# Mutations in a nanobody against a Eubacteriales putative Se/S carrier protein-like domain-containing protein

Target sequence: MKCIAILESGNYVYKLNSELEKKGYDFEILSTPCSIAKGGCGLCLKFPEEFLGVIKAEAARINTPVKEVYRVISGFSKNKYERLY

Starting nanobody (VHH) sequence: EVQLVESGGRLVRTGGSLRLSCAASGRTFSVYFMGWFRQAPGKEREVVAAIDGESGVTWHADFVKGRFTISRDNAKNTVYLQMNSLKPEDTAVYYCAALDPYSRRSYYDYWGQGTQVTVSS

Computed backbone of the complex, before any changes:
Amino acid sequence: MKCIAILESGNYVYKLNSELEKKGYDFEILSTPCSIAKGGCGLCLKFPEEFLGVIKAEAARINTPVKEVYRVISGFSKNKYERLY
Amino acid sequence: EVQLVESGGRLVRTGGSLRLSCAASGRTFSVYFMGWFRQAPGKEREVVAAIDGESGVTWHADFVKGRFTISRDNAKNTVYLQMNSLKPEDTAVYYCAALDPYSRRSYYDYWGQGTQVTVSS
């Protein structure tokens, strides 16, 4: 199961992913899906759900708080998103 | 609610070994991201080692690599910090902390009371 995390800004997504890459993680940055985007362009981080604790702990360490997390659910024509918080 | 209780801190000689324990209350312990922190008098609290519940990934600060090892026993709801080759610089109060990945907070929500480790010359 994959998750996406939305941070306060795209700069924070880059900063967080850069620190994670230094630790050997290979996560994906993508445009926030339109179905959950709040009226604007945005970046989010996509990662396997079992790494949610790693994501949250790293974000806390570098002060780039995670604002929202969604679980990605595959659909027939497009993905659906379940908000975790 | 989760409660964390550290134990095992004591006086040891330089070069000695010590194992700290952190007992957690709660059935959701297996999903928490757990960390060991330390704080020496007059210094800021610093992270020593961490272990994730879901992924099992461990991390150790550079100043303890090769000397300290974090581990967890989900059956006992306990996290351990094995400390070898202790130095006087390791003297500090050691804290256990838990971060709930599914909490709205982006912060360690739960902290223990701390256990004193003192390394003599």

The site on this putative Se/S carrier protein-like domain centres on a helix bearing Leu52, Gly53, Val54, Lys56 and Ala57, preceded by a loop with Glu49, Glu50 and Phe51. In the starting binder, CDR1 faces the helix, CDR2 meets the acidic loop, and CDR3 reaches across the helix to target Pro65, Leu84 and Tyr85. Numbering is sequential along each chain.

All structures are computer models, and every effect on binding is a prediction from scoring them, not a measurement. Each candidate is made from and compared with the template, the best design so far.

## D52E

D52E is far inferior to the starting template by the score. Binder Asp52, in CDR2, rests against target Val54, whereas the glutamate candidate cannot be placed reliably. The charge is unchanged, which suggests that the extra methylene is hard to accommodate.

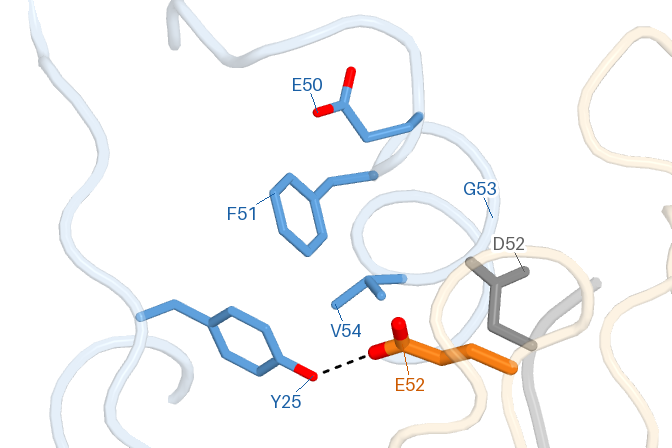
D52E near target Glu50, Phe51 and Val54, with the old side chain gray, the new one orange and target residues blue. These views use one predicted model apiece and draw its polar contacts as dashes; some don't hold up in repeat predictions, and the text doesn't count them.

## F33P

The score ranks F33P as inferior. In CDR1, Phe33 covers target Gly53, Val54 and Ala57, while proline loses Val54. The binder shifts, and its CDR2 picks up target Lys23 and Tyr25, apparently too little to replace an aromatic ring lying across the helix.

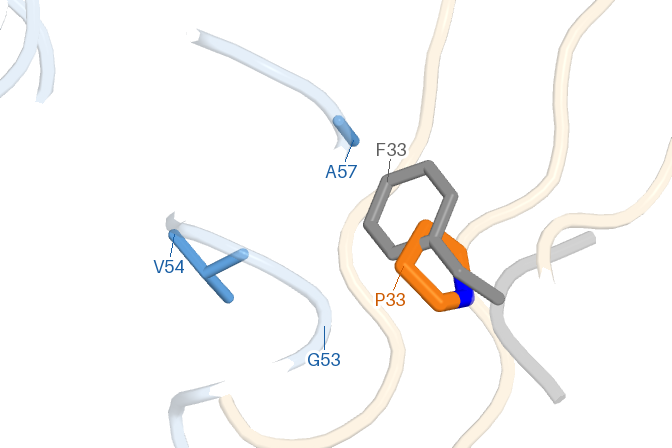
F33P beside target Gly53, Val54 and Ala57.

## E54R and R105N

Together, E54R and R105N are superior by the score, and both enter the template. Binder Glu54 lies against the similarly charged target Glu50; arginine keeps that contact and adds a salt bridge to target Glu49. Binder Asn105 retains the backbone hydrogen bond to target Lys56, and binder Asp100 gains one. Charge complementarity is a plausible explanation, although neither mutation is tested alone.

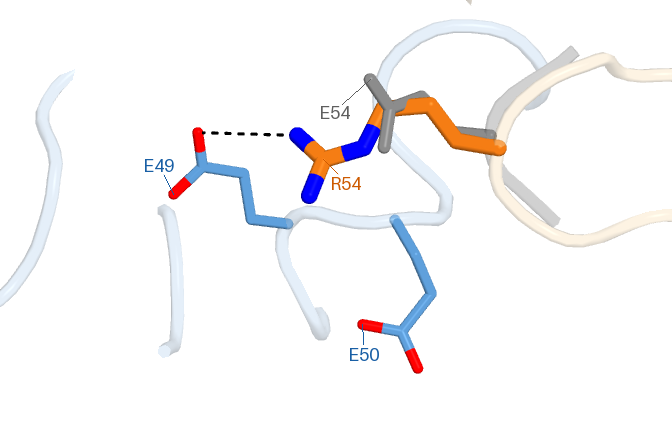
E54R with target Glu49 and Glu50.

## R104P

R104P yields a superior score and is carried forward. Both residues at this CDR3 position contact target Tyr85, but arginine also sits close to target Arg83. Proline probably relieves that repulsion between positive charges and may also stiffen the loop.

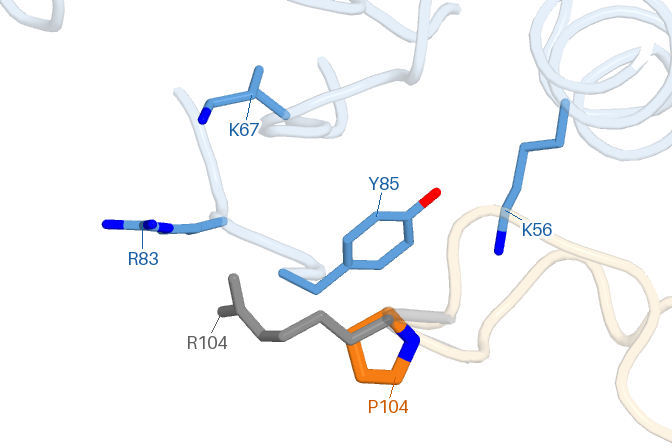
R104P among target Lys56, Lys67, Arg83 and Tyr85.

## F33D and S55K

The candidate carrying F33D and S55K scores as far inferior. No dependable binding arrangement emerges. Aspartate puts a charge where binder Phe33 covers a nonpolar stretch of helix, and lysine replaces the compact Ser55 beside target Glu50 and Phe51. Either could be responsible.

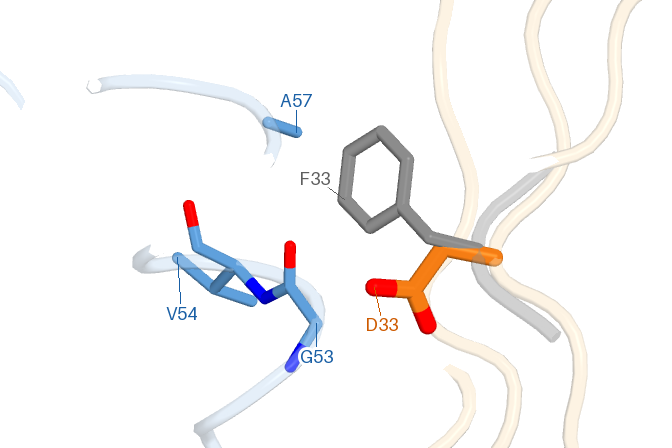
F33D laid onto the template's pose, near target Gly53, Val54 and Ala57.

## D52N and S103K

Combining D52N with S103K gives a far inferior score. In the template, Asp52 touches target Val54 and Ser103 makes a backbone hydrogen bond to target Lys56; the candidate's placement is uncertain. The lost charge in CDR2 or a new positive charge near the target lysine may be the cause.

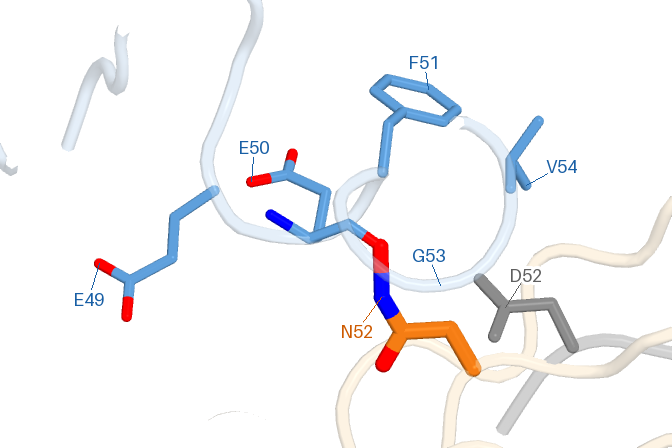
D52N with target Glu49, Glu50, Phe51, Gly53 and Val54.

## L99G

By the score, L99G is far inferior. Binder Leu99, in CDR3, nestles against target Lys56 and Ala57, and with glycine the model finds no convincing complex. Removing the side chain likely costs nonpolar contact and loosens the loop.

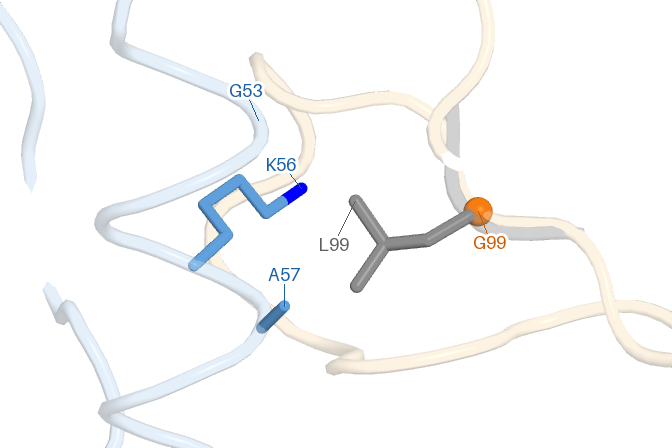
L99G overlaid on the template's pose, beside target Gly53, Lys56 and Ala57.

## D100E

D100E also proves far inferior by the score. Binder Asp100 forms a backbone hydrogen bond to target Lys56, while the glutamate candidate has no well-defined position. A backbone contact does not explain this sensitivity; the shorter side chain may help shape CDR3.

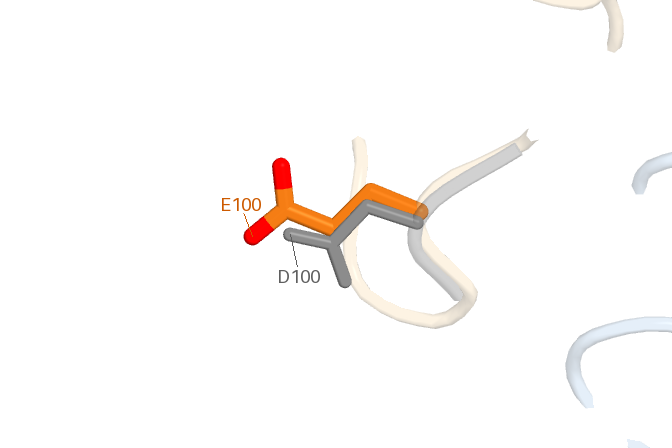
D100E laid onto the template's pose.

## S55R

With S55R, the score is far inferior to the template's. Binder Ser55 pairs its backbone with that of target Glu50 and touches target Phe51. Arginine trades these for a salt bridge to Glu50, and binder Asp52 leaves target Val54. New CDR3 contacts with target Lys56 and Ala57 do not compensate, suggesting that the close fit of CDR2 matters more than an added charge pair.

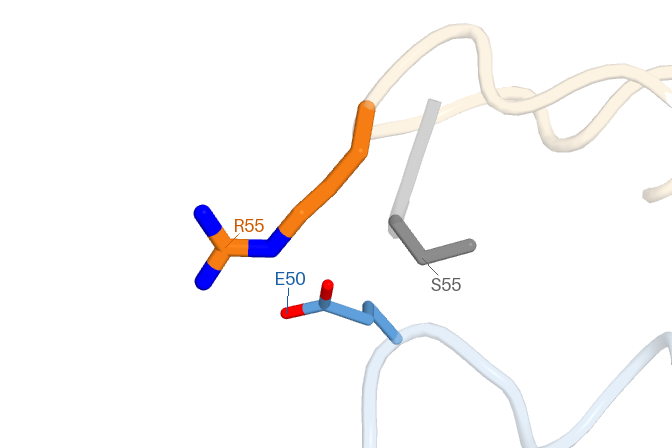
S55R and target Glu50, with the old binder laid onto the new pose.

## L99N

The L99N candidate is far inferior by the score. Its interface cannot be modelled with confidence. Asparagine approaches leucine in size but is polar, so this result and the glycine one point to a need for nonpolar bulk against target Ala57 and the aliphatic stem of Lys56.

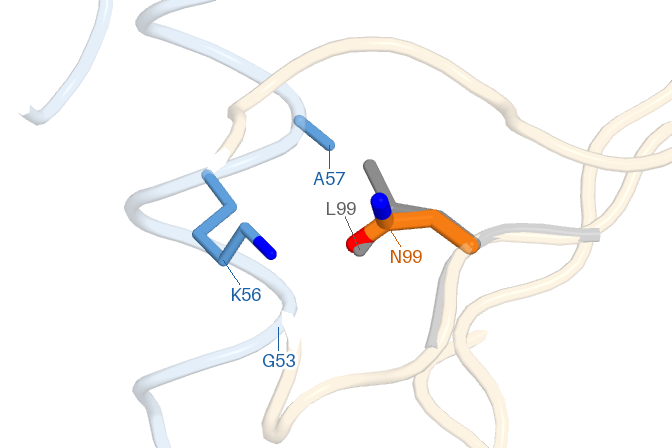
L99N superposed on the template's pose, with target Gly53, Lys56 and Ala57.

## S55K and Y102W

Pairing S55K with Y102W produces a far inferior score. Binder Tyr102 hydrogen-bonds to target Glu49 and lies against target Leu52 and Leu84. Tryptophan is larger and lacks the hydroxyl, while lysine may disturb the fit at target Glu50. The candidate has no reliable orientation, and the two effects cannot be separated.

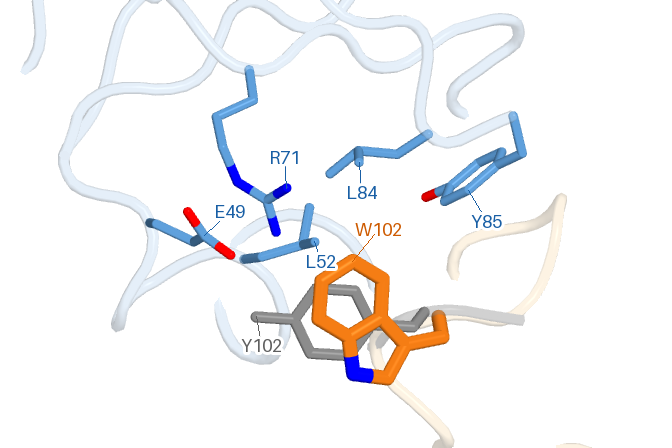
Y102W laid onto the template's pose, among target Glu49, Leu52, Arg71, Leu84 and Tyr85.

## D52E and S103R

The score places D52E with S103R as far inferior. Binder Arg103 preserves the backbone hydrogen bond to target Lys56, but Glu52 only grazes the target. CDR2 also loses its salt bridge to target Glu49 and its backbone pairing with Glu50. This agrees with the result for D52E alone, though S103R may contribute.

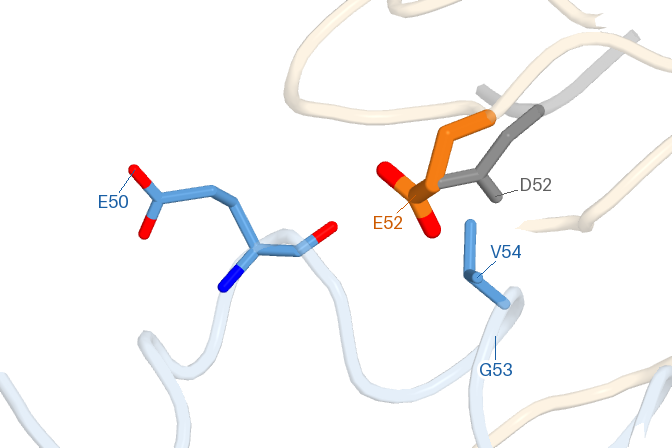
D52E beside target Glu50, Gly53 and Val54.

## N105S

N105S is about equivalent by the score, and the template keeps Asn105. Either residue makes the backbone hydrogen bond to target Lys56, so the choice between these small polar side chains seems to matter little.

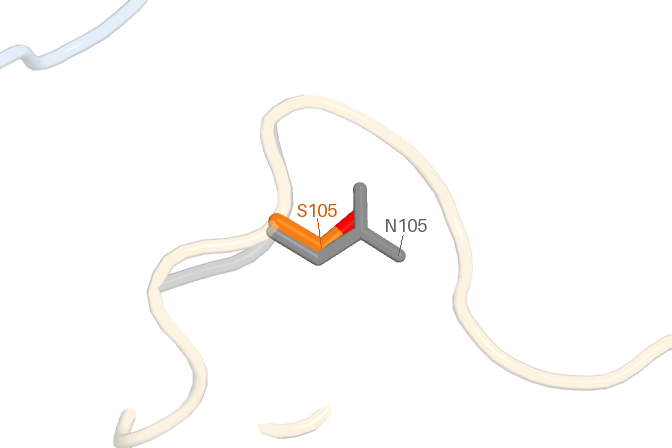
Close-up of N105S in the binder.

## D100L

D100L leaves the candidate far inferior in score. The template's backbone bond from Asp100 to target Lys56 gives way to an uncertain interface. Since a longer acid and a nonpolar residue both fare badly, aspartate's length and polarity may both count, although the contacts do not show why.

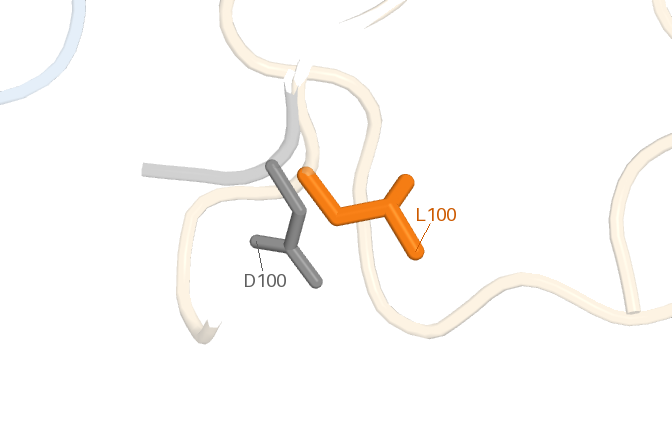
D100L overlaid on the template's pose.

## R54P and Y108Q

R54P and Y108Q together rank as far inferior by the score. Proline cannot reproduce the salt bridge from binder Arg54 to target Glu49 and may distort CDR2, whereas binder Tyr108 only brushes target Ala57. The candidate is not placed convincingly, and neither mutation can be singled out.

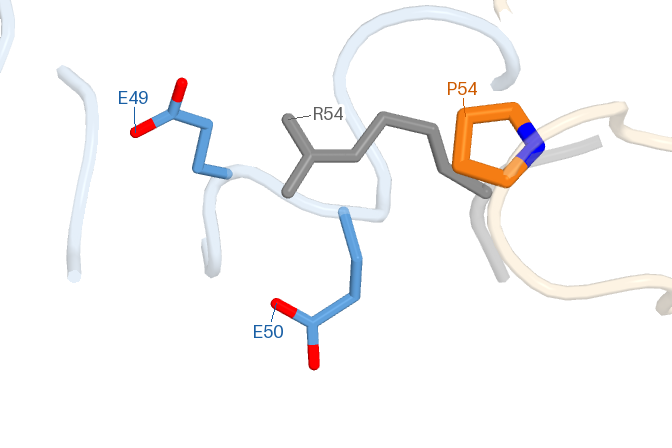
R54P laid onto the template's pose, near target Glu49 and Glu50.

## S106A

S106A is superior by the score and joins the template. Binder Ser106 makes only glancing contact with target Ala60, Pro65 and Val66, while alanine settles against Pro65. Binder Tyr107 now meets that proline too and hydrogen-bonds to target Asn63, and binder Pro101 gains a backbone hydrogen bond to target Tyr85. Dropping the hydroxyl appears to let CDR3 sit more closely on this surface.

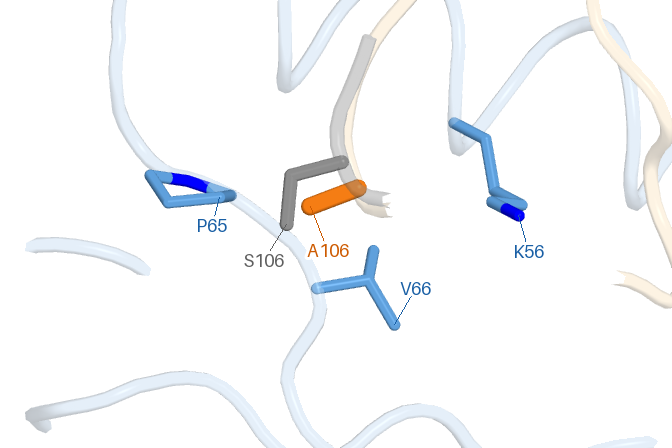
S106A with target Lys56, Pro65 and Val66.

## P104I

The P104I candidate has an inferior score. Binder Pro104 lies against target Tyr85, which isoleucine scarcely reaches, and a new contact between binder Pro101 and target Gly53 does not make up the difference. Both residues are uncharged, so proline's shape or rigidity probably matters beyond the removal of arginine's charge.

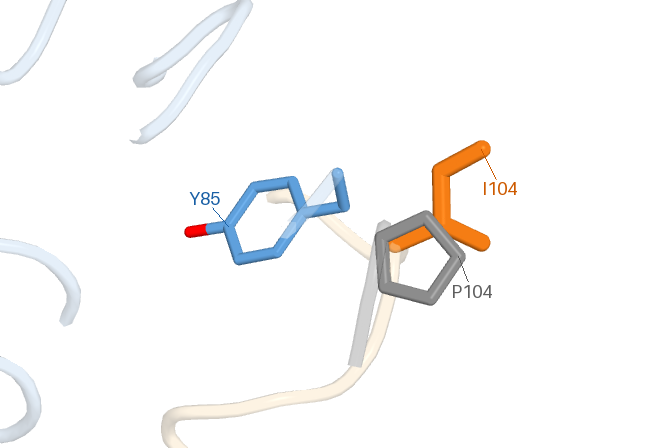
P104I beside target Tyr85.

## S55N

S55N scores as far inferior. Asparagine hydrogen-bonds to the backbone of target Glu50, but serine's backbone pairing and its contact with target Phe51 are gone. The binder moves, separating its Asp52 from target Val54 and its Arg54 from target Glu49 and Glu50. Even a modestly larger side chain seems to unseat CDR2.

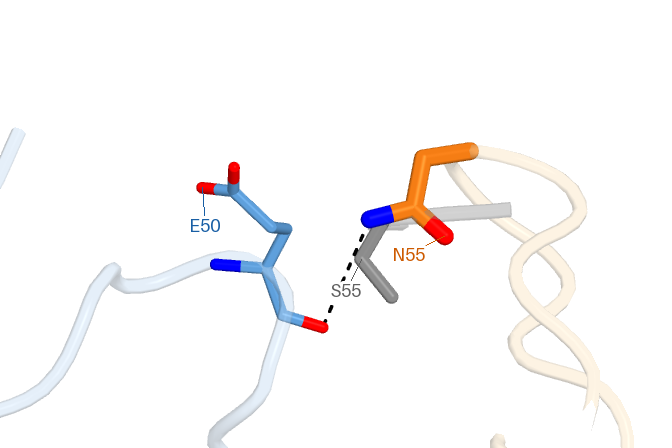
S55N and target Glu50, with the old binder laid onto the new pose.

## The resulting design and the target's preferences

Best design: EVQLVESGGRLVRTGGSLRLSCAASGRTFSVYFMGWFRQAPGKEREVVAAIDGRSGVTWHADFVKGRFTISRDNAKNTVYLQMNSLKPEDTAVYYCAALDPYSPNAYYDYWGQGTQVTVSS

This design carries E54R, R104P, R105N and S106A. It is far superior to the start by the score, and its interface is predicted with confidence.

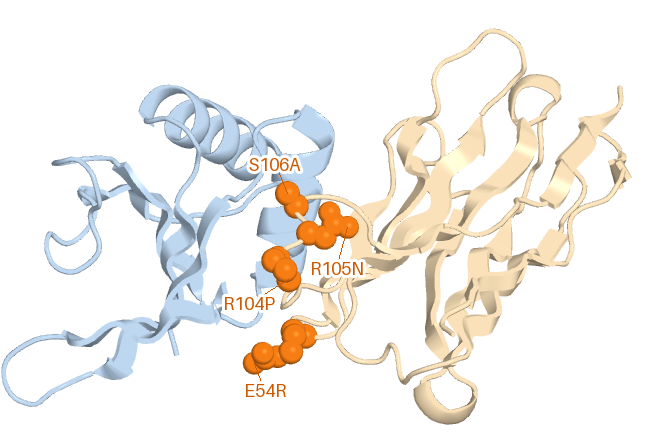
The whole final complex, with the target pale blue, the binder pale orange and side chains that differ from the start as orange spheres.

Over the target helix, the predictions favor substantial nonpolar side chains, supplied by binder Phe33 and Leu99. At the acidic loop, they favor a closely fitted CDR2 with short Asp52, positive Arg54 facing target Glu49, and small Ser55 allowing backbone pairing with target Glu50.

In CDR3, the favored design holds target Lys56 through backbone hydrogen bonds from binder Asp100, Ser103 and Asn105, the last of which can equally be serine. Binder Tyr102 offers a ring to target Leu52 and Leu84 and a hydrogen bond to Glu49. Rigid binder Pro104 suits target Tyr85, and small, nonpolar binder Ala106 suits target Pro65, with binder Tyr107 alongside.

The predictions argue against enlarging binder positions 52 or 55, replacing Asp100 even with glutamate, or removing nonpolar bulk at 33 or 99. Added positive charge is expected to help at the acidic loop only where it leaves the backbone fit intact.